A nanobody against Acidihalobacter 7,8-dihydroneopterin aldolase

Target sequence (possibly one domain of the enzyme): MDTVFIRGLRVETRIGVYSWERRIRQILRVDVELASDNARAATSEDIADTVNYAEVADRLHALGVAQDWTLVESYAERAAATILDEFDTPWVRIAVTKEVRLPQRTEVGVVIERGRHPGASA

Starting nanobody sequence: DVQLQASGGGSVQAGGSLRLSCVASQNVGDFYALGWYRQVPGSQRERVALIRKEKIIYAGSVEGRFTISRDNAKNSIYLQMNNLKPEDSAVYYCRATDALDYWGQGTQVTVSS

Here is the predicted structure of the unmutated complex.
């Protein structure tokens, strides 16, 4: 099964274990892959037959601003669950990246997969 | 803020029907998604049916038997459950989602024999 992806989605949120982190607005980079039947959508040319990546992006941004977050893992779990629940896809991979203030501008984050990956052809 | 009141559960024989209702404290058209979920003791809550914009999603085990609908004028969502099976016995919860998730208190459905 094919995938649709979103890369470099900017999600504004307040996130961190420490209270001072949650007093500032931060930007998470979110990368998403999700299973989609791209062949069916290409044949029918029906927008209902494809995953609407703009709606996914809007939903994930809304999720980020809806509450303060303590852990990147918690945001990632909720985002994956939301996509599986609301967007009729059997599988999602989501990477959530936060730039930390280290000398080399290190990026840290999580990558999770949820659902049943269709990677091997049946 | 948002409150959901679920009702319509009860006991029925296999093959019977029930209609669940969920009344929201605000217009149900304002949510990203509306749905019904169910849970048996010891298991995780599972999605039964969901409305997101123009798309409706059903669990495979209920497709063809259950119908989700909404009535914006009554701030309500419904689950029509036909041809009920003992495996459908569970507590059913309605859900409405905008930036946050809102859950009803649940209503018990018991299907016997």
């Amino acid at each position: 099964m094919d995938t649709v992806f979103i890369r470099g989605l900017r999600v504004e949120t307040r996130i961190g274990v420490y209270s001072w982190e949650r007093r500032i607005r931060q930007i998470l980079r979110v990368d998403v892959e999700l299973a989609s039947d791209n062949a069916r959508a290409a044949t029918s040319e029906d927008i209902a037959d494809t995953v609407n990546y703009a709606e996914v992006a809007d939903r994930l941004h809304a999720l980020g601003v809806a509450q303060d977050w303590t852990l990147v893992e918690s945001y990632a779990e909720r985002a994956a669950a939301t996509i599986l629940d609301e967007f009729d896809t059997p599988w999602v991979r989501i990477a959530v990246t936060k730039e930390v203030r280290l000398p080399q501008r290190t990026e840290v984050g999580v990558v999770i997969e949820r659902g049943r990956h269709p990677g091997a052809s049946a | 803020d948002v409150q959901l009141q679920a009702s319509g559960g009860g006991s029925v024989q296999a093959g019977g029907s029930l209609r669940l209702s969920c009344v929201a404290s605000q217009n149900v058209g304002d949510f990203y998604a509306l749905g019904w979920y169910r849970q048996v003791p010891g298991s995780q809550r599972e999605r039964v049916a969901l409305i997101r914009k123009e798309k409706i999603i059903y669990a495979g085990s209920v497709e063809g038997r259950f119908t989700i609908s909404r009535d914006n004028a009554k701030n309500s969502i419904y689950l029509q459950m036909n041809n009920l099976k003992p495996e459908d016995s569970a507590v059913y919860y309605c859900r409405a989602t905008d930036a946050l998730d809102y859950w009803g208190q649940g209503t018990q459905v018991t299907v016997s024999s």

The site is a mostly helical surface of the target. It includes acidic Glu55, Asp58, Asp85, Glu86 and Asp88, basic Arg59 and Arg78, and uncharged residues such as Ala62, Ala66, Gln67 and Phe87. All structures and outcomes here are computed predictions, with no experimental check.

Numbering runs sequentially along each chain, without an antibody scheme. Every mutation is in the nanobody and is made on the reference, the best design up to that point. The first reference is the starting nanobody, which has no reliable placement on the target.

Once Y32Q/R95N is introduced, the predicted interaction weakens. The pair removes an aromatic ring from CDR1 and a positive charge from CDR3. Neither version docks convincingly, so no particular contact can be blamed.

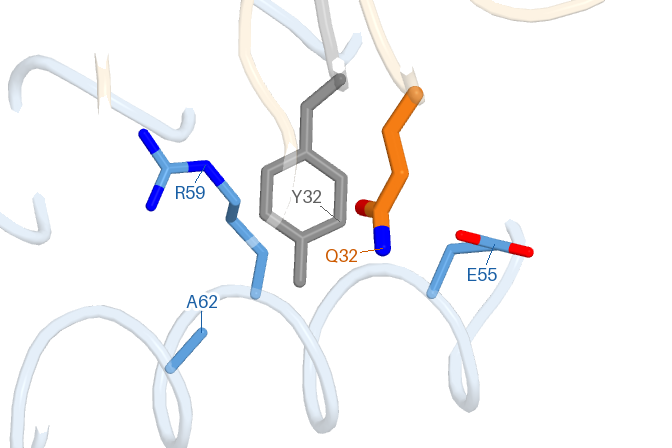
Y32Q near target Glu55, Arg59 and Ala62, with the old side chain gray, the new one orange and target residues blue. Each close-up shows one of several predicted models, with close polar atoms joined by dashes; the text counts only contacts that most of the models share.

With R95N/A99T, the complex is expected to form less readily. CDR3 loses the same arginine and gains a branched, polar side chain at 99. The placement stays uncertain and offers no explanation.

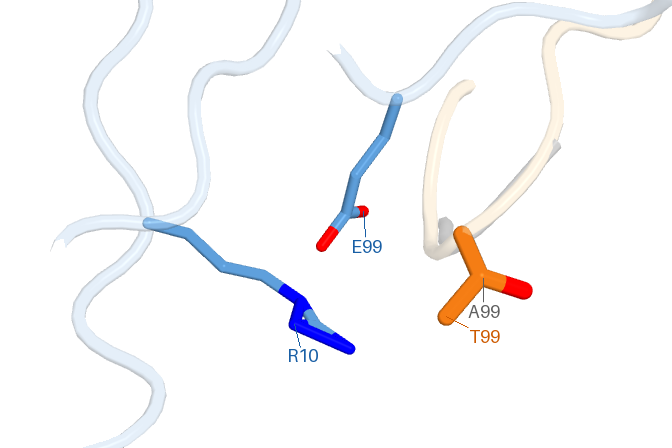
A99T with target Arg10 and Glu99, the old binder laid onto the new pose.

For R52E, predicted binding moves downward. Reversing this CDR2 charge could be costly beside an acidic surface, though without a settled pose that is only an inference.

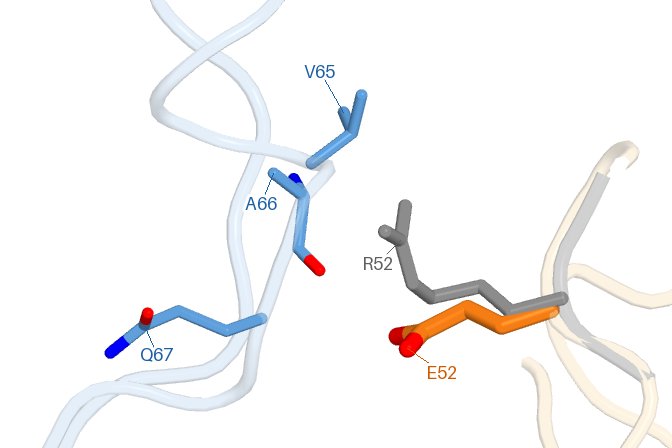
R52E with target Val65, Ala66 and Gln67, the old binder laid onto the new pose.

The modelled effect of K53P/R95Y is unfavorable. Proline restricts the CDR2 backbone, tyrosine puts a neutral ring in CDR3, and two positive charges go. No dependable contacts distinguish these effects.

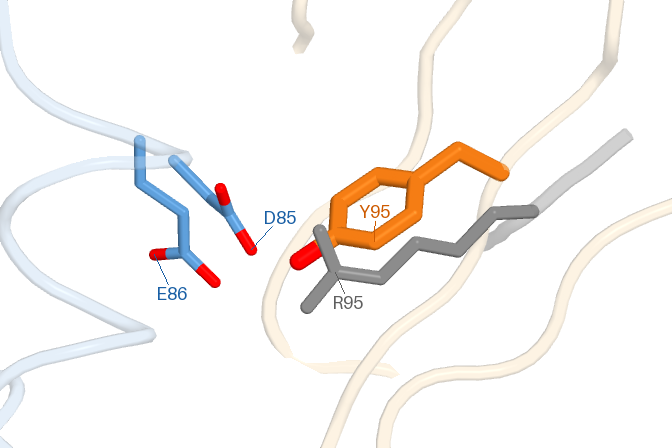
R95Y with target Asp85 and Glu86.

The Y32F/K55T design is predicted to bind about as well as the reference, which stays. Dropping a CDR1 hydroxyl and a CDR2 lysine makes little net difference, but tolerance says little while the nanobody lacks a defined position.

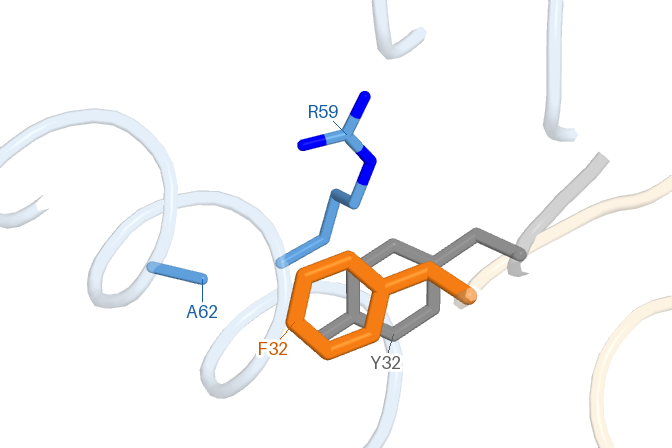
Y32F with target Arg59 and Ala62.

With R52M in place, the computed interaction weakens. Methionine keeps much of arginine's length without its charge. Together with R52E, this suggests that the positively charged tip matters, although the docking remains unresolved.

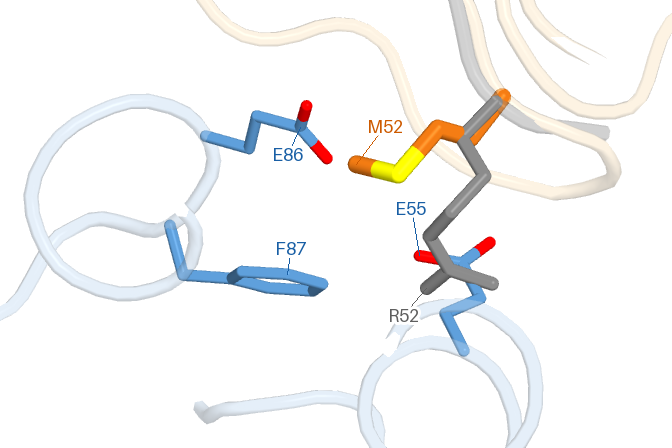
R52M with target Glu55, Glu86 and Phe87, the old binder laid onto the new pose.

If the nanobody takes I57K/A99F, its complex is predicted to form less readily. CDR2 trades a hydrophobic residue for a charged one, and CDR3 gains a bulky ring. There are no trustworthy contacts to say which hurts.

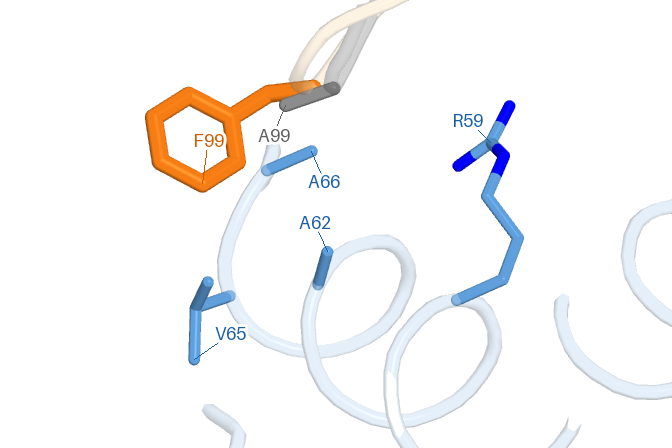
A99F with target Arg59, Ala62, Val65 and Ala66.

R95V/D98P sends predicted binding down. It strips two charges from CDR3 and restricts the loop's backbone, again without a credible pose. Every design lacking Arg95 has so far fallen behind, though each carries a second mutation.

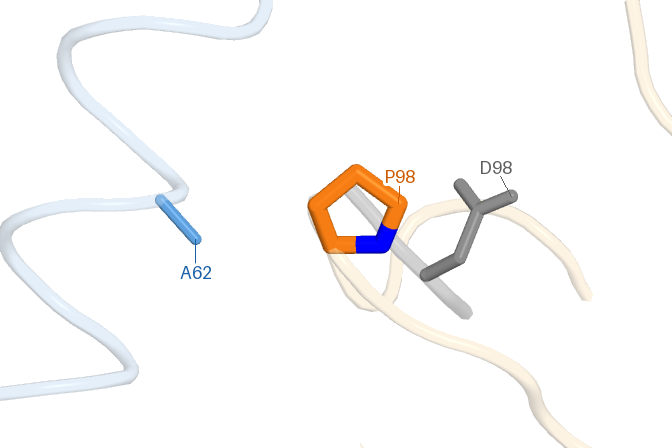
D98P with target Ala62.

I57Q has an unfavorable effect on computed binding. Both lysine and glutamine at this CDR2 position have now accompanied a decline, hinting at a preference for hydrophobic isoleucine that the uncertain structures cannot confirm.

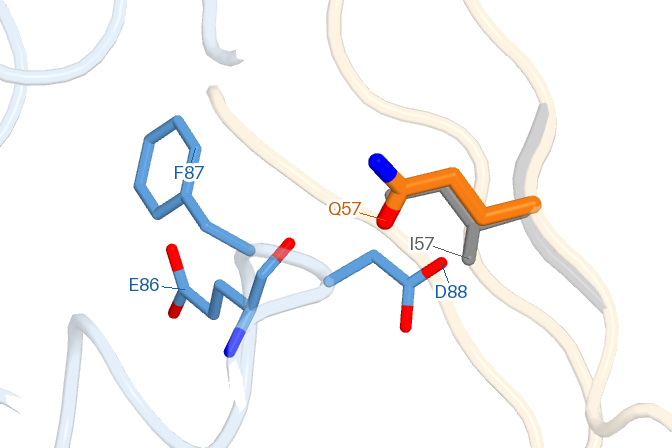
I57Q with target Glu86, Phe87 and Asp88, the old binder laid onto the new pose.

Y32F/L50Q is predicted to bind worse than the reference. Y32F appeared earlier in a neutral pair, so suspicion falls on the polar replacement for CDR2 Leu50. Neither mutation is tested alone, and no firm pose settles the matter.

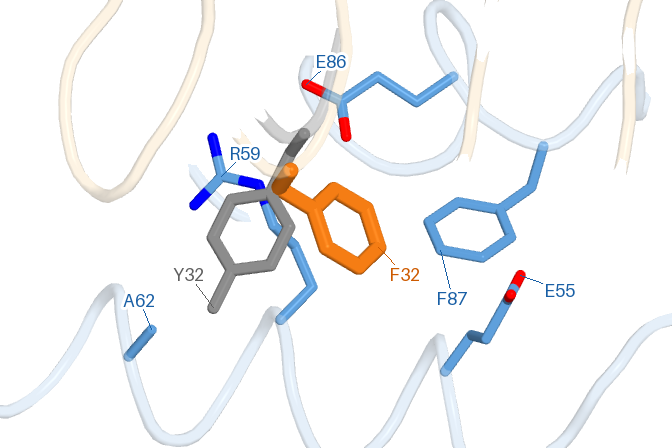
Y32F with target Glu55, Arg59, Ala62, Glu86 and Phe87.

Once K53G/D98E is introduced, the predicted interaction strengthens, and this design becomes the reference. The nanobody now has a defined position. Gly53 in CDR2 makes no consistent contact, while Glu98 in CDR3 just grazes target Arg59. Glycine may give its loop more freedom, and glutamate reaches farther than aspartate, but these sparse contacts neither explain the gain nor divide the credit.

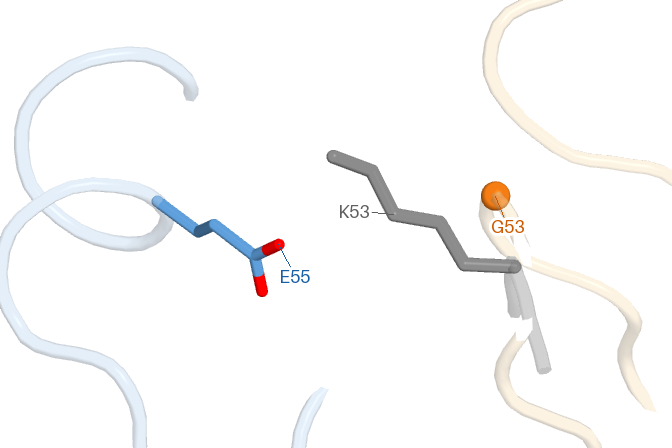
K53G with target Glu55.

With L100E/D101P, the complex is expected to form far more readily, and both CDR3 mutations are carried forward. Previously, Leu100 lay against target Ala66 and Gln67, while Asp101 formed a salt bridge with target Arg78 but sat near the like-charged Glu86. Both new residues merely brush Arg78, and the pose shifts.

Nanobody Tyr32 now rests against target Ala62, and framework Arg47 against Glu86. Framework Tyr37 trades its earlier hydrogen bond and packing with target Asp85 for a hydrogen bond to that residue's backbone, and nanobody Ile57 leaves Asp88. Relief of repulsion and a proline-constrained loop may allow a better overall fit, worth more than the lost salt bridge, but neither mutation is isolated.

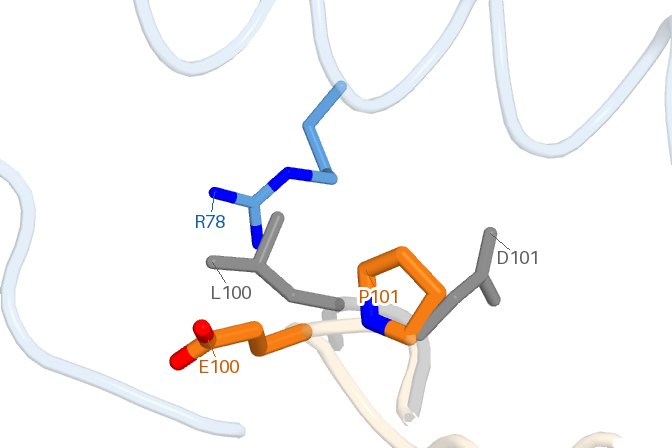
L100E/D101P with target Arg78, the old binder laid onto the new pose.

For K55R/R95D, predicted binding drops sharply. In the reference, nanobody Lys55 lies along target Glu55 and forms a salt bridge with it, while Arg95 bridges to both Asp85 and Glu86. The mutant loses its defined pose. K55R preserves charge, so the likelier culprit is an aspartate facing two target carboxylates, although the pairing prevents proof.

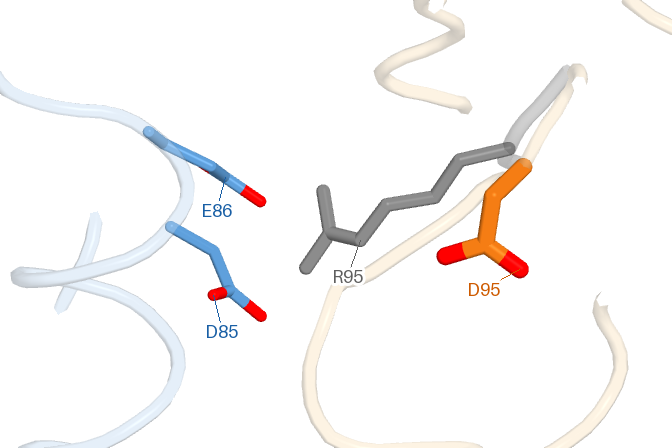
R95D with target Asp85 and Glu86, the variant laid onto the earlier design's pose.

The modelled effect of A33L/R95L is strongly unfavorable. In CDR1, Leu33 presses against target Glu86, which alanine hardly reached. Leu95, however, has no lasting contact where arginine made two salt bridges. Nanobody Leu50 and Arg52 also lose their packing against Glu86, and Arg47 loses a hydrogen bond to the backbone of target Phe87. Hydrophobic bulk appears a poor substitute for charge pairing here, and Leu33 may also displace its neighbors.

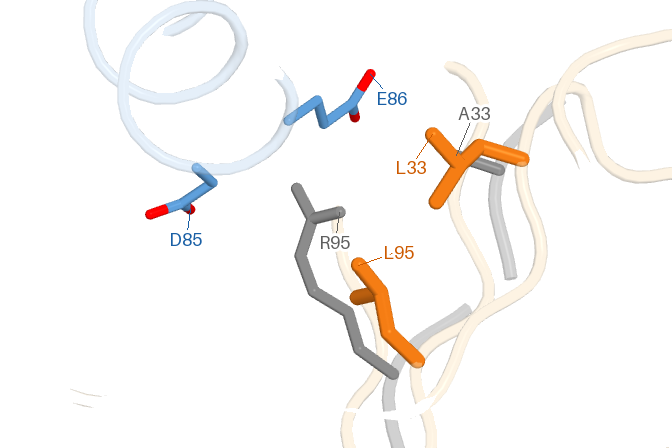
A33L/R95L with target Asp85 and Glu86.

R52V/E98W is predicted to bind far worse than the reference. Nanobody Arg52 had a salt bridge to target Glu55, a hydrogen bond to the Glu86 backbone, and packing against Arg59, Glu86 and Phe87. Glu98 hydrogen-bonded through its backbone to Arg59 and lay against Ala66. The mutant no longer docks reliably. Valine lacks arginine's reach and charge, consistent with the earlier losses at 52, but the large tryptophan may contribute too.

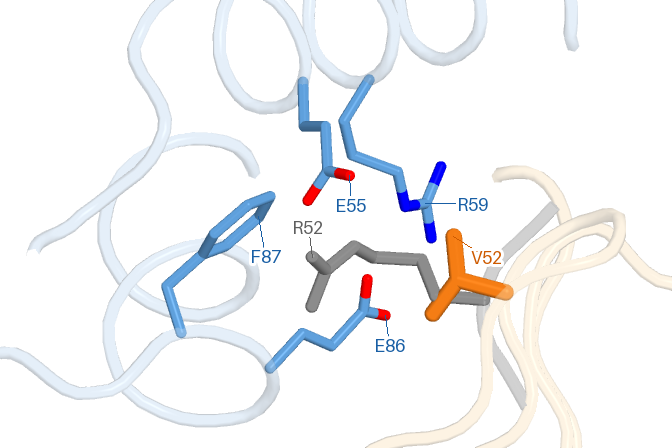
R52V with target Glu55, Arg59, Glu86 and Phe87, the variant laid onto the earlier design's pose.

Once T97S is introduced, the predicted interaction strengthens, and the mutation is kept. Thr97 in CDR3 only skimmed target Arg59 and Glu86, whereas Ser97 hydrogen-bonds to Arg59. Removing the methyl group plausibly lets the hydroxyl find a better angle. The gain comes even though nanobody Arg52 loses its packing against Glu86.

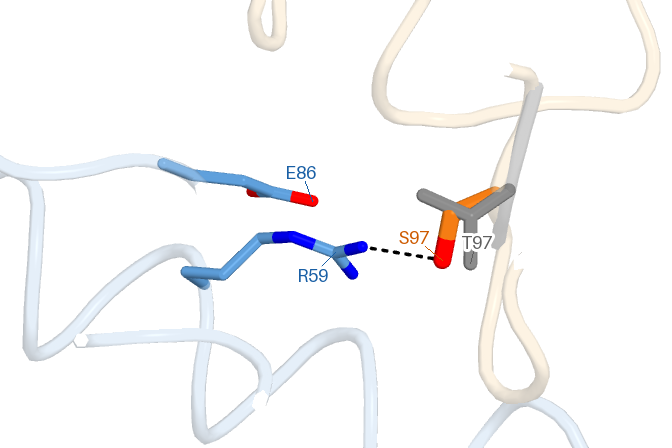
T97S with target Arg59 and Glu86.

The best design overall is therefore K53G/T97S/D98E/L100E/D101P, which has a confidently modelled interface and is predicted to bind far better than the starting nanobody.

Final sequence: DVQLQASGGGSVQAGGSLRLSCVASQNVGDFYALGWYRQVPGSQRERVALIRGEKIIYAGSVEGRFTISRDNAKNSIYLQMNNLKPEDSAVYYCRASEAEPYWGQGTQVTVSS

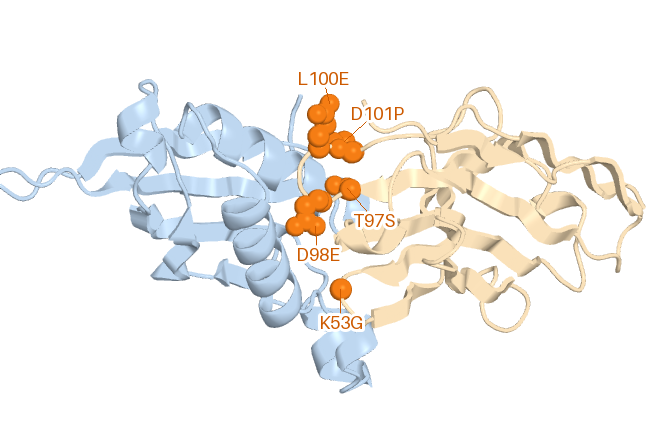
The whole final complex, with the target pale blue, the binder pale orange and side chains that differ from the start as orange spheres.

The predictions favor long, positively charged side chains facing the target's acidic residues. Nanobody Arg95 pairs with Asp85 and Glu86, while Arg52 and Lys55 pair with Glu55. The evidence is strongest for the two arginines, since every design replacing either fares worse. Around them, nanobody Tyr37 and Arg47 hydrogen-bond to the Asp85 backbone and Arg52 to the Glu86 backbone. Leu50 and Arg47 lie against Glu86, and Arg47 and Arg52 against Phe87.

Along the rest of the site, the predictions favor close fit and hydrogen bonding. Nanobody Tyr32 covers target Arg59 and Ala62, and a small hydroxyl side chain at 97 bonds to Arg59. Glu98 and Ala99 bond through their backbones to Arg59 and Arg78 respectively, while resting against Ala66 and Gln67, and Pro101 sits against Arg78. Gly53 and Glu100 arrive in favorable pairs but have no established role of their own.

The changes to avoid, on these predictions, are neutral or acidic replacements at 52 and 95. More tentatively, they include a carboxylate near target Glu86, polar residues at 50 or 57, and large aromatic rings at 98 or 99.